A site that mixes charged side chains with small nonpolar patches poses a double problem for an antibody: the binder has to fit closely enough to displace water, yet give new partners to the polar groups it buries. The site considered here, on an antibiotic biosynthesis monooxygenase from Microbulbifer, presented such a mixture, mostly on helices and loops.

Target sequence: MIYVLIEREIALDLESTYEEAARRLLTNAYQTTGFVDGHTYTEMGNPLRRFTMSRWKSILHWQHWYDSEERRDQMAQLAPMLAHEEKITILEDASTVASGQPRPASVVTG

Starting antibody Fv: VH: QVQLVQSGAEVKKPGSSVKVSCKASGYTFTKYAMHWVRQAPGQGLEWIGVIGIGYDVAAYNQKFKGRATITADKSTSTAYMELSSLRSEDTAVYYCARLDISASVPTEEDFVWGQGTLVTVSS VL: QIQLTQSPSSLSASVGDRVTITCSASSSVYSVYWYQQKPGKAPKAWIYKTSNLLSGVPSRFSGSGSGTDYTLTISSLQPEDFATYYCQQHYSKPYTFGGGTKVEIK

Backbone model:
């Protein structure tokens, strides 16, 4: 089980267009093998800052989705709506680190 | 074979407007963004803005705010950049470009430039 | 907005020389893109995401760097490498370019 935090900043006056595009992207992720769930948040008092927290069965499932043509096509449409490149943070349970389990040699962060 | 073909050179007077066209072929126009970049004679490259074709969303370099308008016609696969209130310093070659940074392993077709359109602003 | 400073602005080198071009960002950009432009031609993408050569780019070209500091290196300069090279960041709008580095063979 891994967790993927995505942080985005929407360009001015594009909130509703972004929400439509982001909803479609998340809908496609829901249909992807290894997706568990996901939630979207806004920073209180800063509606242009958006956060998505998703759970995936494994890093390989996330990487497969991340590299998918469908995701890349939708991101090409979403990227113009962002003030800067999204930040992707891949998280694991802190107890997994303490066990000394090997991690993937590379992790895609966008 | 991805191709971007731009409209011809233009000579304009200060205070007027210019609209450069960029016809795309060889790919699904609505799936990608289109960038506009200019280059003054003997100078470097300057990013003007971008349009996401599918959602018809444009973003601009603040330097051109209020003067540049980037649009697209999905039915003709053509992007446009209009620059108003022209000044002599707007004399440049204007390029459209497909710069697809979303591809994990891009090819030459993901980074295609139009041939450029010379816009000369003089009295 | 993020400024990219290329150095040197121009250089002259002999065939076979090792050439290094730098691109320095005013804040972290995480990667840069390199373009080659020959006189009278549109720019061509050369290196994407710092170190990855586009198809058809000779292996004598390489890119490296992280954070704010990036380099393009030509290990053995060839006559066809005469061009101006630009870096660009795609992290934050406006997607700024460096000022360019003109490479002359002499």

All structures and effects on binding were computed estimates, and none was tested by experiment. Residues are numbered sequentially along each chain, and binder residues are marked VH or VL. Each variant was made from the incumbent, the best design so far, and compared with it.

The first variant combined VH Y55L in CDR-H2 with VL H90F in CDR-L3, and the modelled interface improved greatly. The starting design had no reliable placement on the target. In the variant, VH Leu55 rested against the target's helical Ala21 and Gln77, and its backbone formed a hydrogen bond to Gln77, while VL Phe90 only grazed target Glu85. Leucine may have fitted where a tyrosine ring was too large, but the effects of the two edits could not be separated. Both were carried forward.

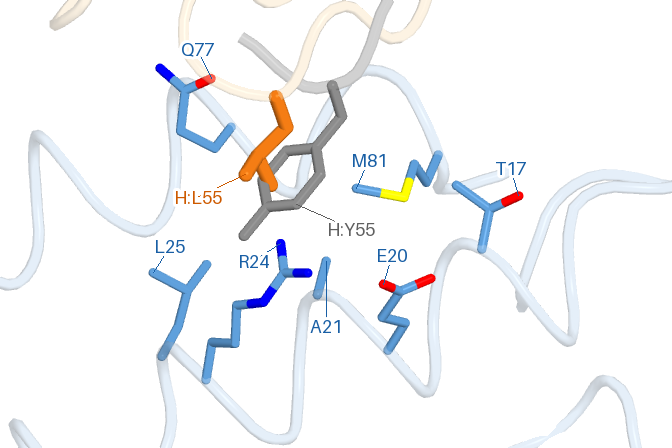
VH Y55L near target Ala21, Gln77 and Met81, with the old side chain in gray, the new one in orange and target residues in blue. These views use one predicted model apiece and draw its polar contacts as dashes; the text follows the consensus of the predictions, so the two can differ.

VL Y91A, in CDR-L3, made the design far less likely to bind, by the model. The tyrosine had lain against His84 and Glu85 in a target loop, with a backbone-to-backbone hydrogen bond to Glu85. With alanine, the complex could not be placed with confidence. Alanine can make the same backbone bond, so the ring probably supplied the packing that held the two loops together.

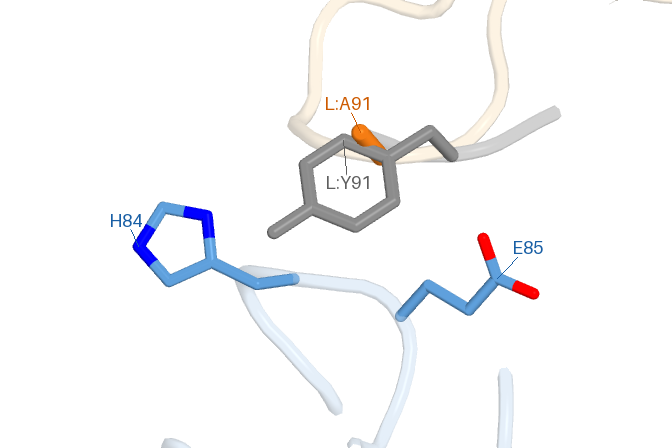
VL Y91A beside target His84 and Glu85.

With VH D100N in CDR-H3, the modelled interface deteriorated sharply. The aspartate had formed a salt bridge with target Arg72, and the variant yielded no dependable binding geometry. Because asparagine keeps nearly the same size and shape, the loss of negative charge was the likeliest cause.

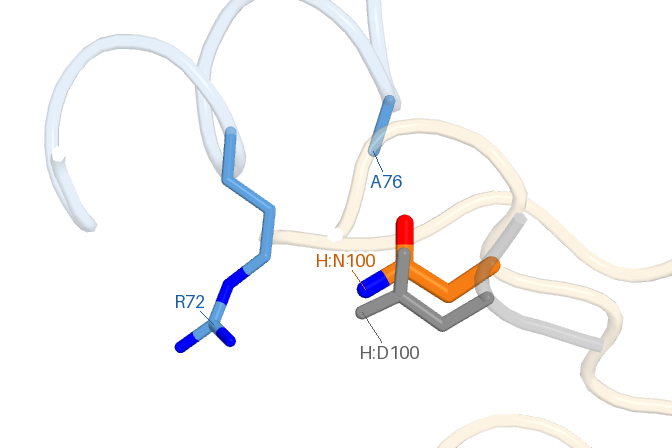
VH D100N with target Arg72 and Ala76.

The pair VH A59R/VL S31T, in CDR-H2 and CDR-L1, left predicted binding about the same. VH Ala59 had just brushed target Pro80, whereas arginine reached target Ala11 and hydrogen-bonded to the backbone of Pro80 and Leu82. Meanwhile, VL Thr31 lacked the serine's bond to the backbone of target Gly110. Packing was also lost between VH Leu55 and target Ala21, and between VH Ser104 and target Asp67. Gains and losses may have cancelled, and neither edit was kept.

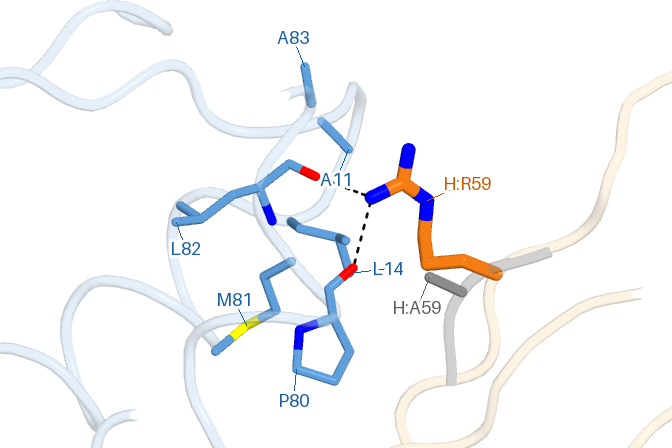
VH A59R near target Ala11, Pro80 and Leu82.

VH G52A/S102T added one methyl group each to CDR-H2 and CDR-H3, and the modelled interface deteriorated severely. VH Gly52 had sat at the edge of contact with target Ala76, Gln77 and Pro80. VH Ser102 had leaned on target Arg72 and hydrogen-bonded through its backbone to target Arg71. The variant had no well-defined position on the target. At least one of these places probably had little room to spare, though the pair did not reveal which.

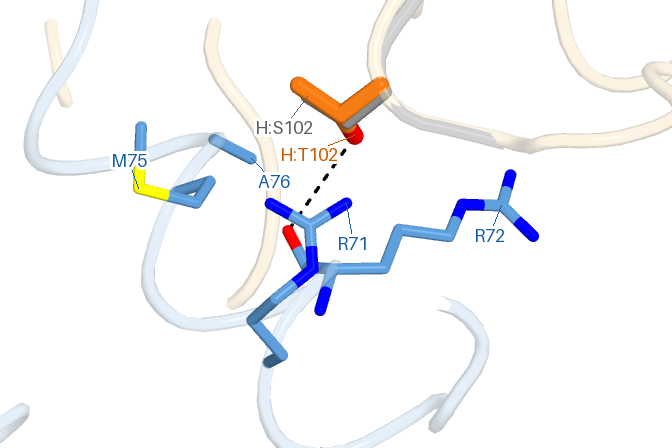
VH S102T near target Arg71, Arg72 and Met75.

VL S31L gave a design much less likely to bind, by the model. The serine's hydrogen bond to the backbone of target Gly110 disappeared, and leucine found no lasting contact. The variant with threonine here had lost the same bond at no net cost, so the contacts did not fully explain this result. Leucine's bulk may have disturbed CDR-L1, or VH Arg59 may have masked a penalty in that earlier pair.

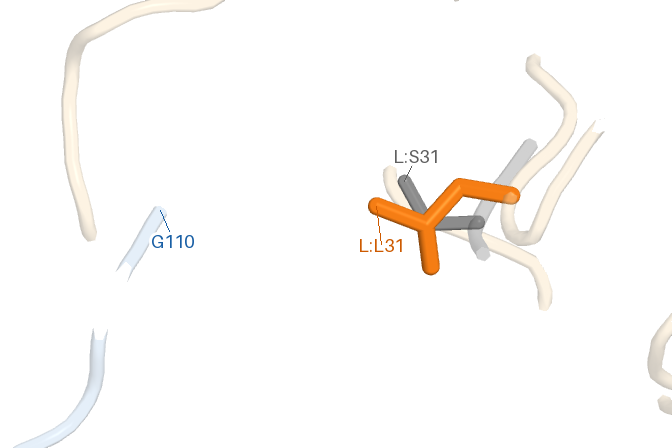
VL S31L beside target Gly110.

VH L55F caused a large deterioration of the modelled interface. Leucine had fitted against target Ala21 and Gln77, but with phenylalanine the antibody's position became uncertain. Both side chains are hydrophobic, which pointed to shape as the difference. A rigid ring probably suited this helical surface poorly, a reading consistent with the tyrosine of the starting design.

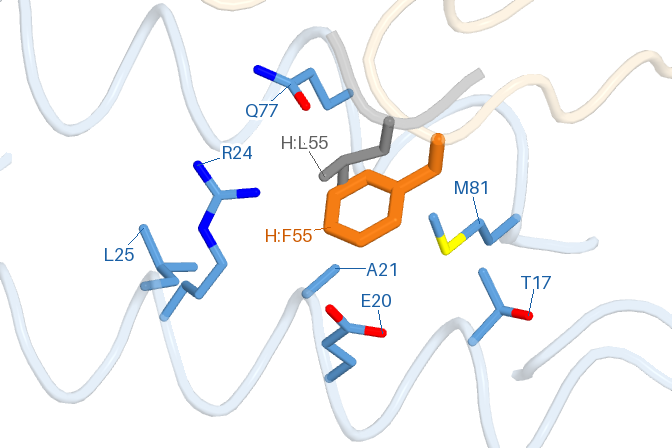
VH L55F among target Ala21, Arg24, Gln77 and Met81.

After VH G52N, binding was far less likely, by the model. Glycine had only skimmed target Ala76, Gln77 and Pro80, yet the asparagine variant gave no trustworthy complex. A glycine with little direct contact can still matter, because it permits a close approach and unusual backbone angles. Either could have applied here.

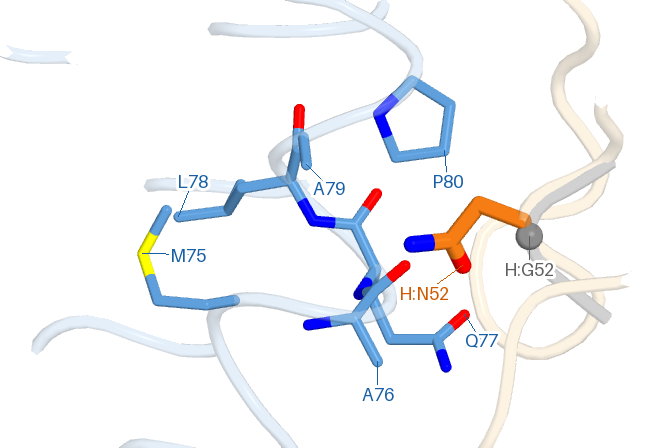
VH G52N, with the variant laid onto the incumbent's pose, near target Ala76, Gln77 and Pro80.

VL Y30R, in CDR-L1, made the design far more likely to bind, by the model. Tyrosine had made only glancing contact with Thr109 and Gly110 at the end of the target chain. Arginine instead lay along target Glu85, formed a salt bridge with it and hydrogen-bonded to the backbone of Glu86. Its long side chain and positively charged tip appeared well matched to this acidic loop, which VL Tyr91 already held. The gain came despite the loss of a salt bridge between VH Asp110 and target Arg72, and the variant became the incumbent.

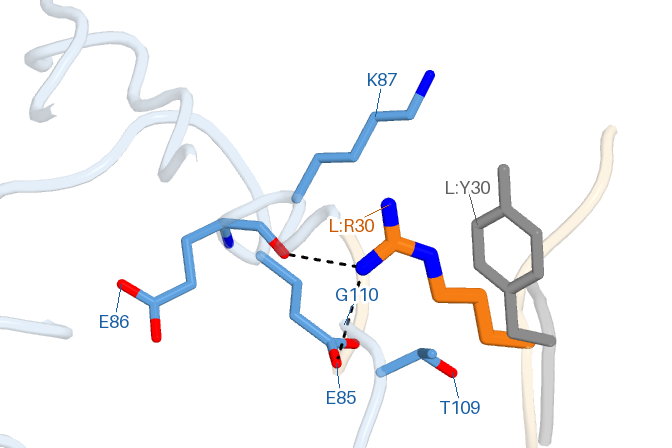
VL Y30R with target Glu85, Glu86, Thr109 and Gly110.

With VH D100Y/VL R30H, the modelled interface deteriorated greatly. VL His30 only brushed target Glu85 and Gly110, without the arginine's salt bridge or backbone hydrogen bond, and VL Tyr91 lost its packing against target His84. VH Asp100 had only marginal contact with target Arg72 in this incumbent, as did the tyrosine that replaced it, while VH Asp110 regained its salt bridge to Arg72. Histidine is shorter than arginine and mostly neutral, which could account for the lost light-chain contacts. Removing the negative charge at VH position 100 had already proved costly, however, so either edit or both may have been responsible.

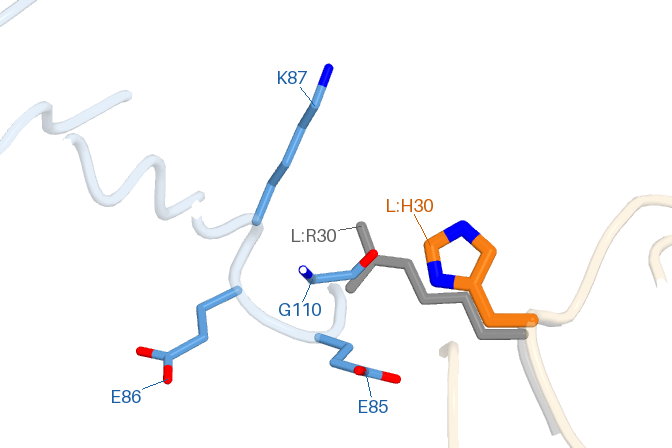
VL R30H near target Glu85, Glu86 and Gly110.

The VH L55N variant was less likely to bind, by the model. In the incumbent, leucine rested against target Gln77 and hydrogen-bonded to it through its own backbone. Asparagine kept both contacts and added a hydrogen bond to the backbone of Gln77, so the contacts alone did not explain the setback. A polar amide must shed water to enter an interface, and the added bond may not have repaid that cost. Together with the phenylalanine result, this suggested a preference for a nonpolar side chain of moderate size.

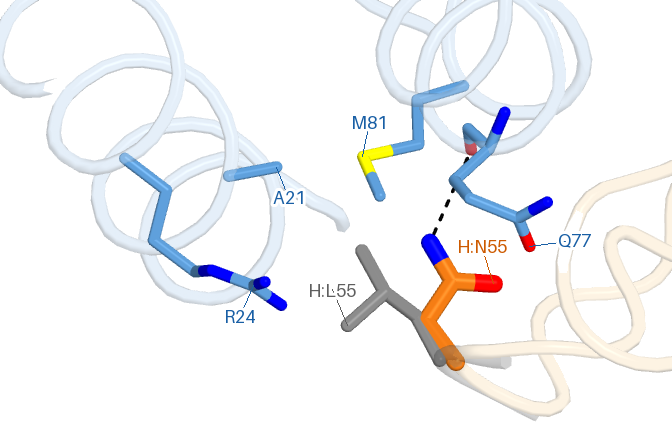
VH L55N beside target Ala21, Arg24, Gln77 and Met81.

Combining edits in CDR-H1 and CDR-L3 as VH Y32H/VL Y95R brought a steep deterioration of the modelled interface. VH Tyr32 had lightly touched target Arg72, Ala76 and Gln77, and histidine made similarly faint contact with Asp73, Ala76 and Gln77. VL Tyr95 had grazed target Ala79, whereas arginine found no stable partner on the target. VL Lys93 even gained a hydrogen bond to the backbone of target Pro80. These modest shifts did not account for so large a loss. One or both tyrosines may have helped to support the antibody's own loops.

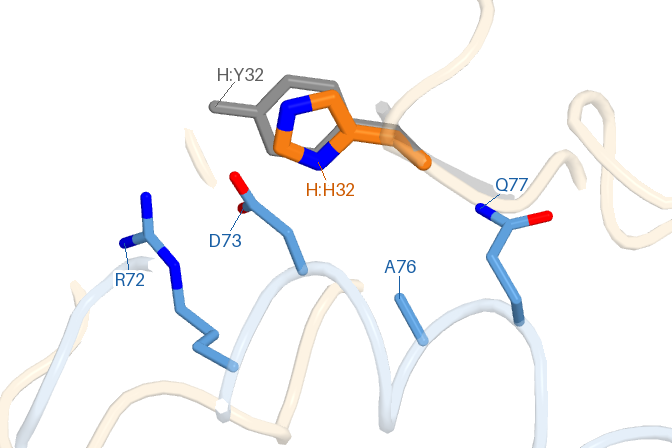
VH Y32H with target Arg72, Asp73, Ala76 and Gln77.

VH G52S left the design much less likely to bind, by the model. Where glycine had hardly met the target, serine pressed against Gln77 and Pro80 and hydrogen-bonded to both the side chain and the backbone of Gln77. The backbone of VH Lys31 also gained a bond to that glutamine. Elsewhere, however, VH Leu55 lost its backbone bond to target Gln77, VH Ser102 its packing against target Arg72, and VL Tyr91 its packing against target His84. Even a small side chain here seemed to shift the antibody's seating, an interpretation that also fitted the variants carrying asparagine and alanine. New contacts at an edited residue have to be weighed against changes across the whole interface.

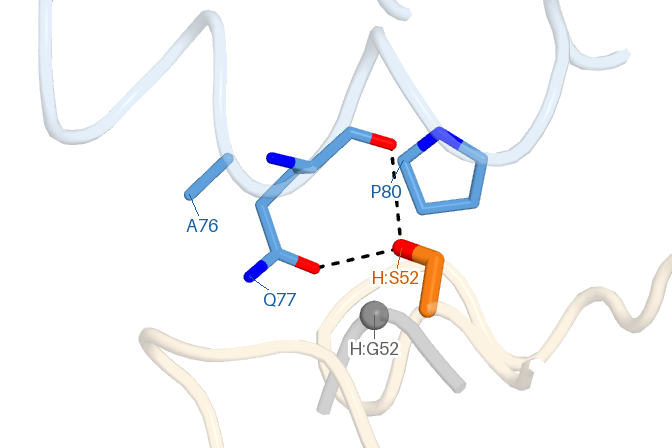
VH G52S beside target Ala76, Gln77 and Pro80.

VH M34I, in CDR-H1, made no appreciable difference to predicted binding. Neither methionine nor isoleucine had any sustained contact with the target. This position usually points into the antibody domain, where one hydrophobic side chain could plausibly stand in for another. The incumbent kept its methionine.

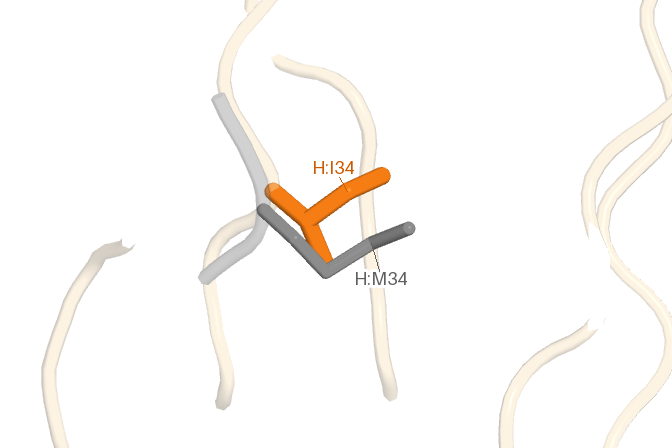
VH M34I, with no target residue close enough to be drawn.

After VH K31N, also in CDR-H1, the modelled interface held roughly steady. Lysine had lain against target Asp73 and formed a salt bridge with it. Asparagine kept the packing and offered a neutral hydrogen bond instead. A polar partner was apparently enough for Asp73, perhaps because a salt bridge open to water yields little net benefit. The edit was not retained.

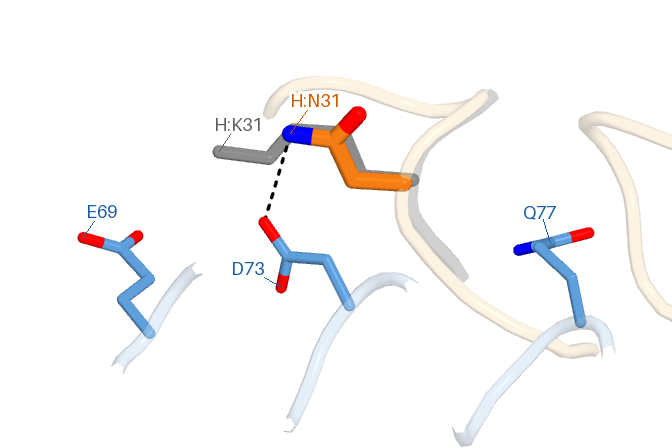
VH K31N near target Glu69, Asp73 and Gln77.

The VH K31R variant was about as likely to bind as the incumbent, by the model. Arginine preserved the lysine's packing and salt bridge with target Asp73 and added a salt bridge to Glu69, one helical turn away. The cost of desolvating and ordering these flexible side chains may have offset the extra pairing. With lysine, asparagine and arginine all faring alike, charge seemed to matter little at this position, and lysine stayed.

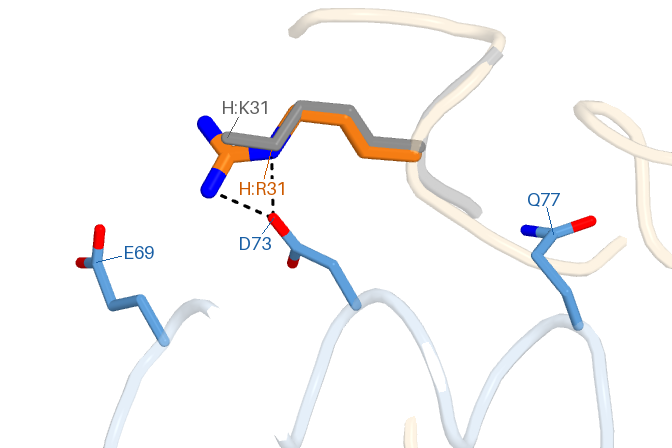
VH K31R near target Glu69, Asp73 and Gln77.

With VH P106L in CDR-H3, the modelled interface improved. Neither proline nor leucine made lasting contact with the target, but other residues settled differently. VH Ser104 gained a backbone hydrogen bond to target Asp67, VH Lys31 gained one to target Arg72, and VH Ser102 moved its packing from target Arg72 to Met75. Proline restricts the backbone, so replacing it may have let CDR-H3 fit more closely against the helical surface. The edit was carried forward.

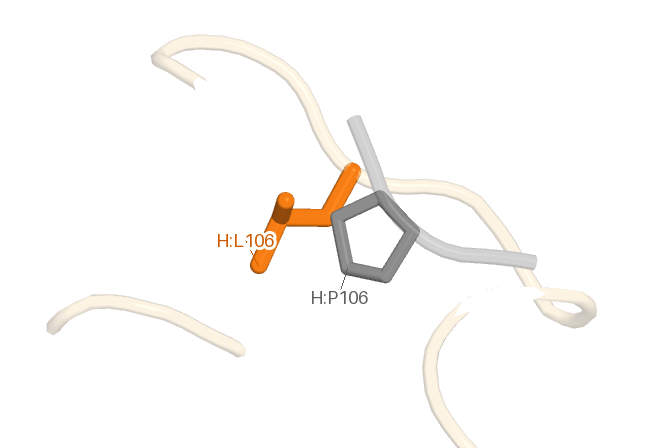
VH P106L, with no target residue near enough to be shown.

This variant was the best overall and, by the model, far more likely to bind than the starting design. It carried VH Y55L/P106L and VL Y30R/H90F, and its interface was predicted with confidence.

Final antibody Fv: VH: QVQLVQSGAEVKKPGSSVKVSCKASGYTFTKYAMHWVRQAPGQGLEWIGVIGIGLDVAAYNQKFKGRATITADKSTSTAYMELSSLRSEDTAVYYCARLDISASVLTEEDFVWGQGTLVTVSS VL: QIQLTQSPSSLSASVGDRVTITCSASSSVRSVYWYQQKPGKAPKAWIYKTSNLLSGVPSRFSGSGSGTDYTLTISSLQPEDFATYYCQQFYSKPYTFGGGTKVEIK

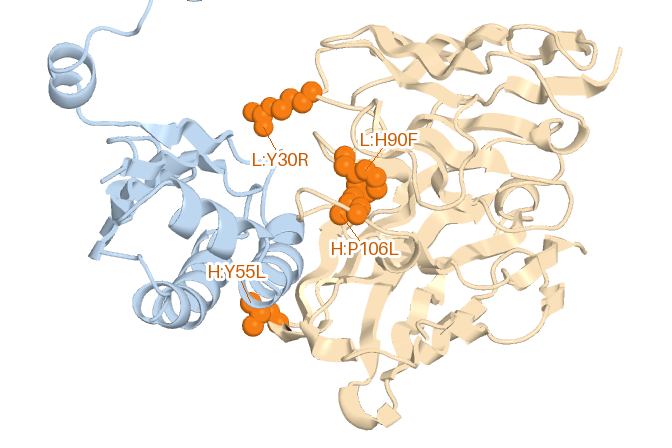
The whole final complex, with the target in pale blue, the binder in pale orange and the side chains that differ from the start as orange spheres.

Taken together, the predictions favored a binder that held the target's helical surface with VH and the adjoining acidic loop with VL. In CDR-H2, that meant a medium-sized aliphatic side chain, VH Leu55, against target Ala21 and Gln77, and no side chain at all at VH Gly52. Nearby, VH Val50, Ala59 and Val57 covered the nonpolar patch of target Pro80 and Met81. In CDR-H3, the predictions favored a negative charge at VH Asp100 opposite target Arg72, and leucine over proline at VH position 106, with VH Ser102 and Ser104 hydrogen-bonding to target Arg71 and Asp67. On the light chain, they favored the aromatic VL Tyr91 against target His84 and Glu85, and the long, positively charged VL Arg30 reaching Glu85 and the backbone of Glu86.

The predictions disfavored an aromatic ring or a polar amide at VH position 55, every replacement tried for VH Gly52, loss of the charge at VH position 100, removal of the VL Tyr91 ring and leucine in place of VL Ser31. The combination VH Y32H/VL Y95R was also costly. VH positions 31 and 34 tolerated the substitutions tried, but offered no predicted gain.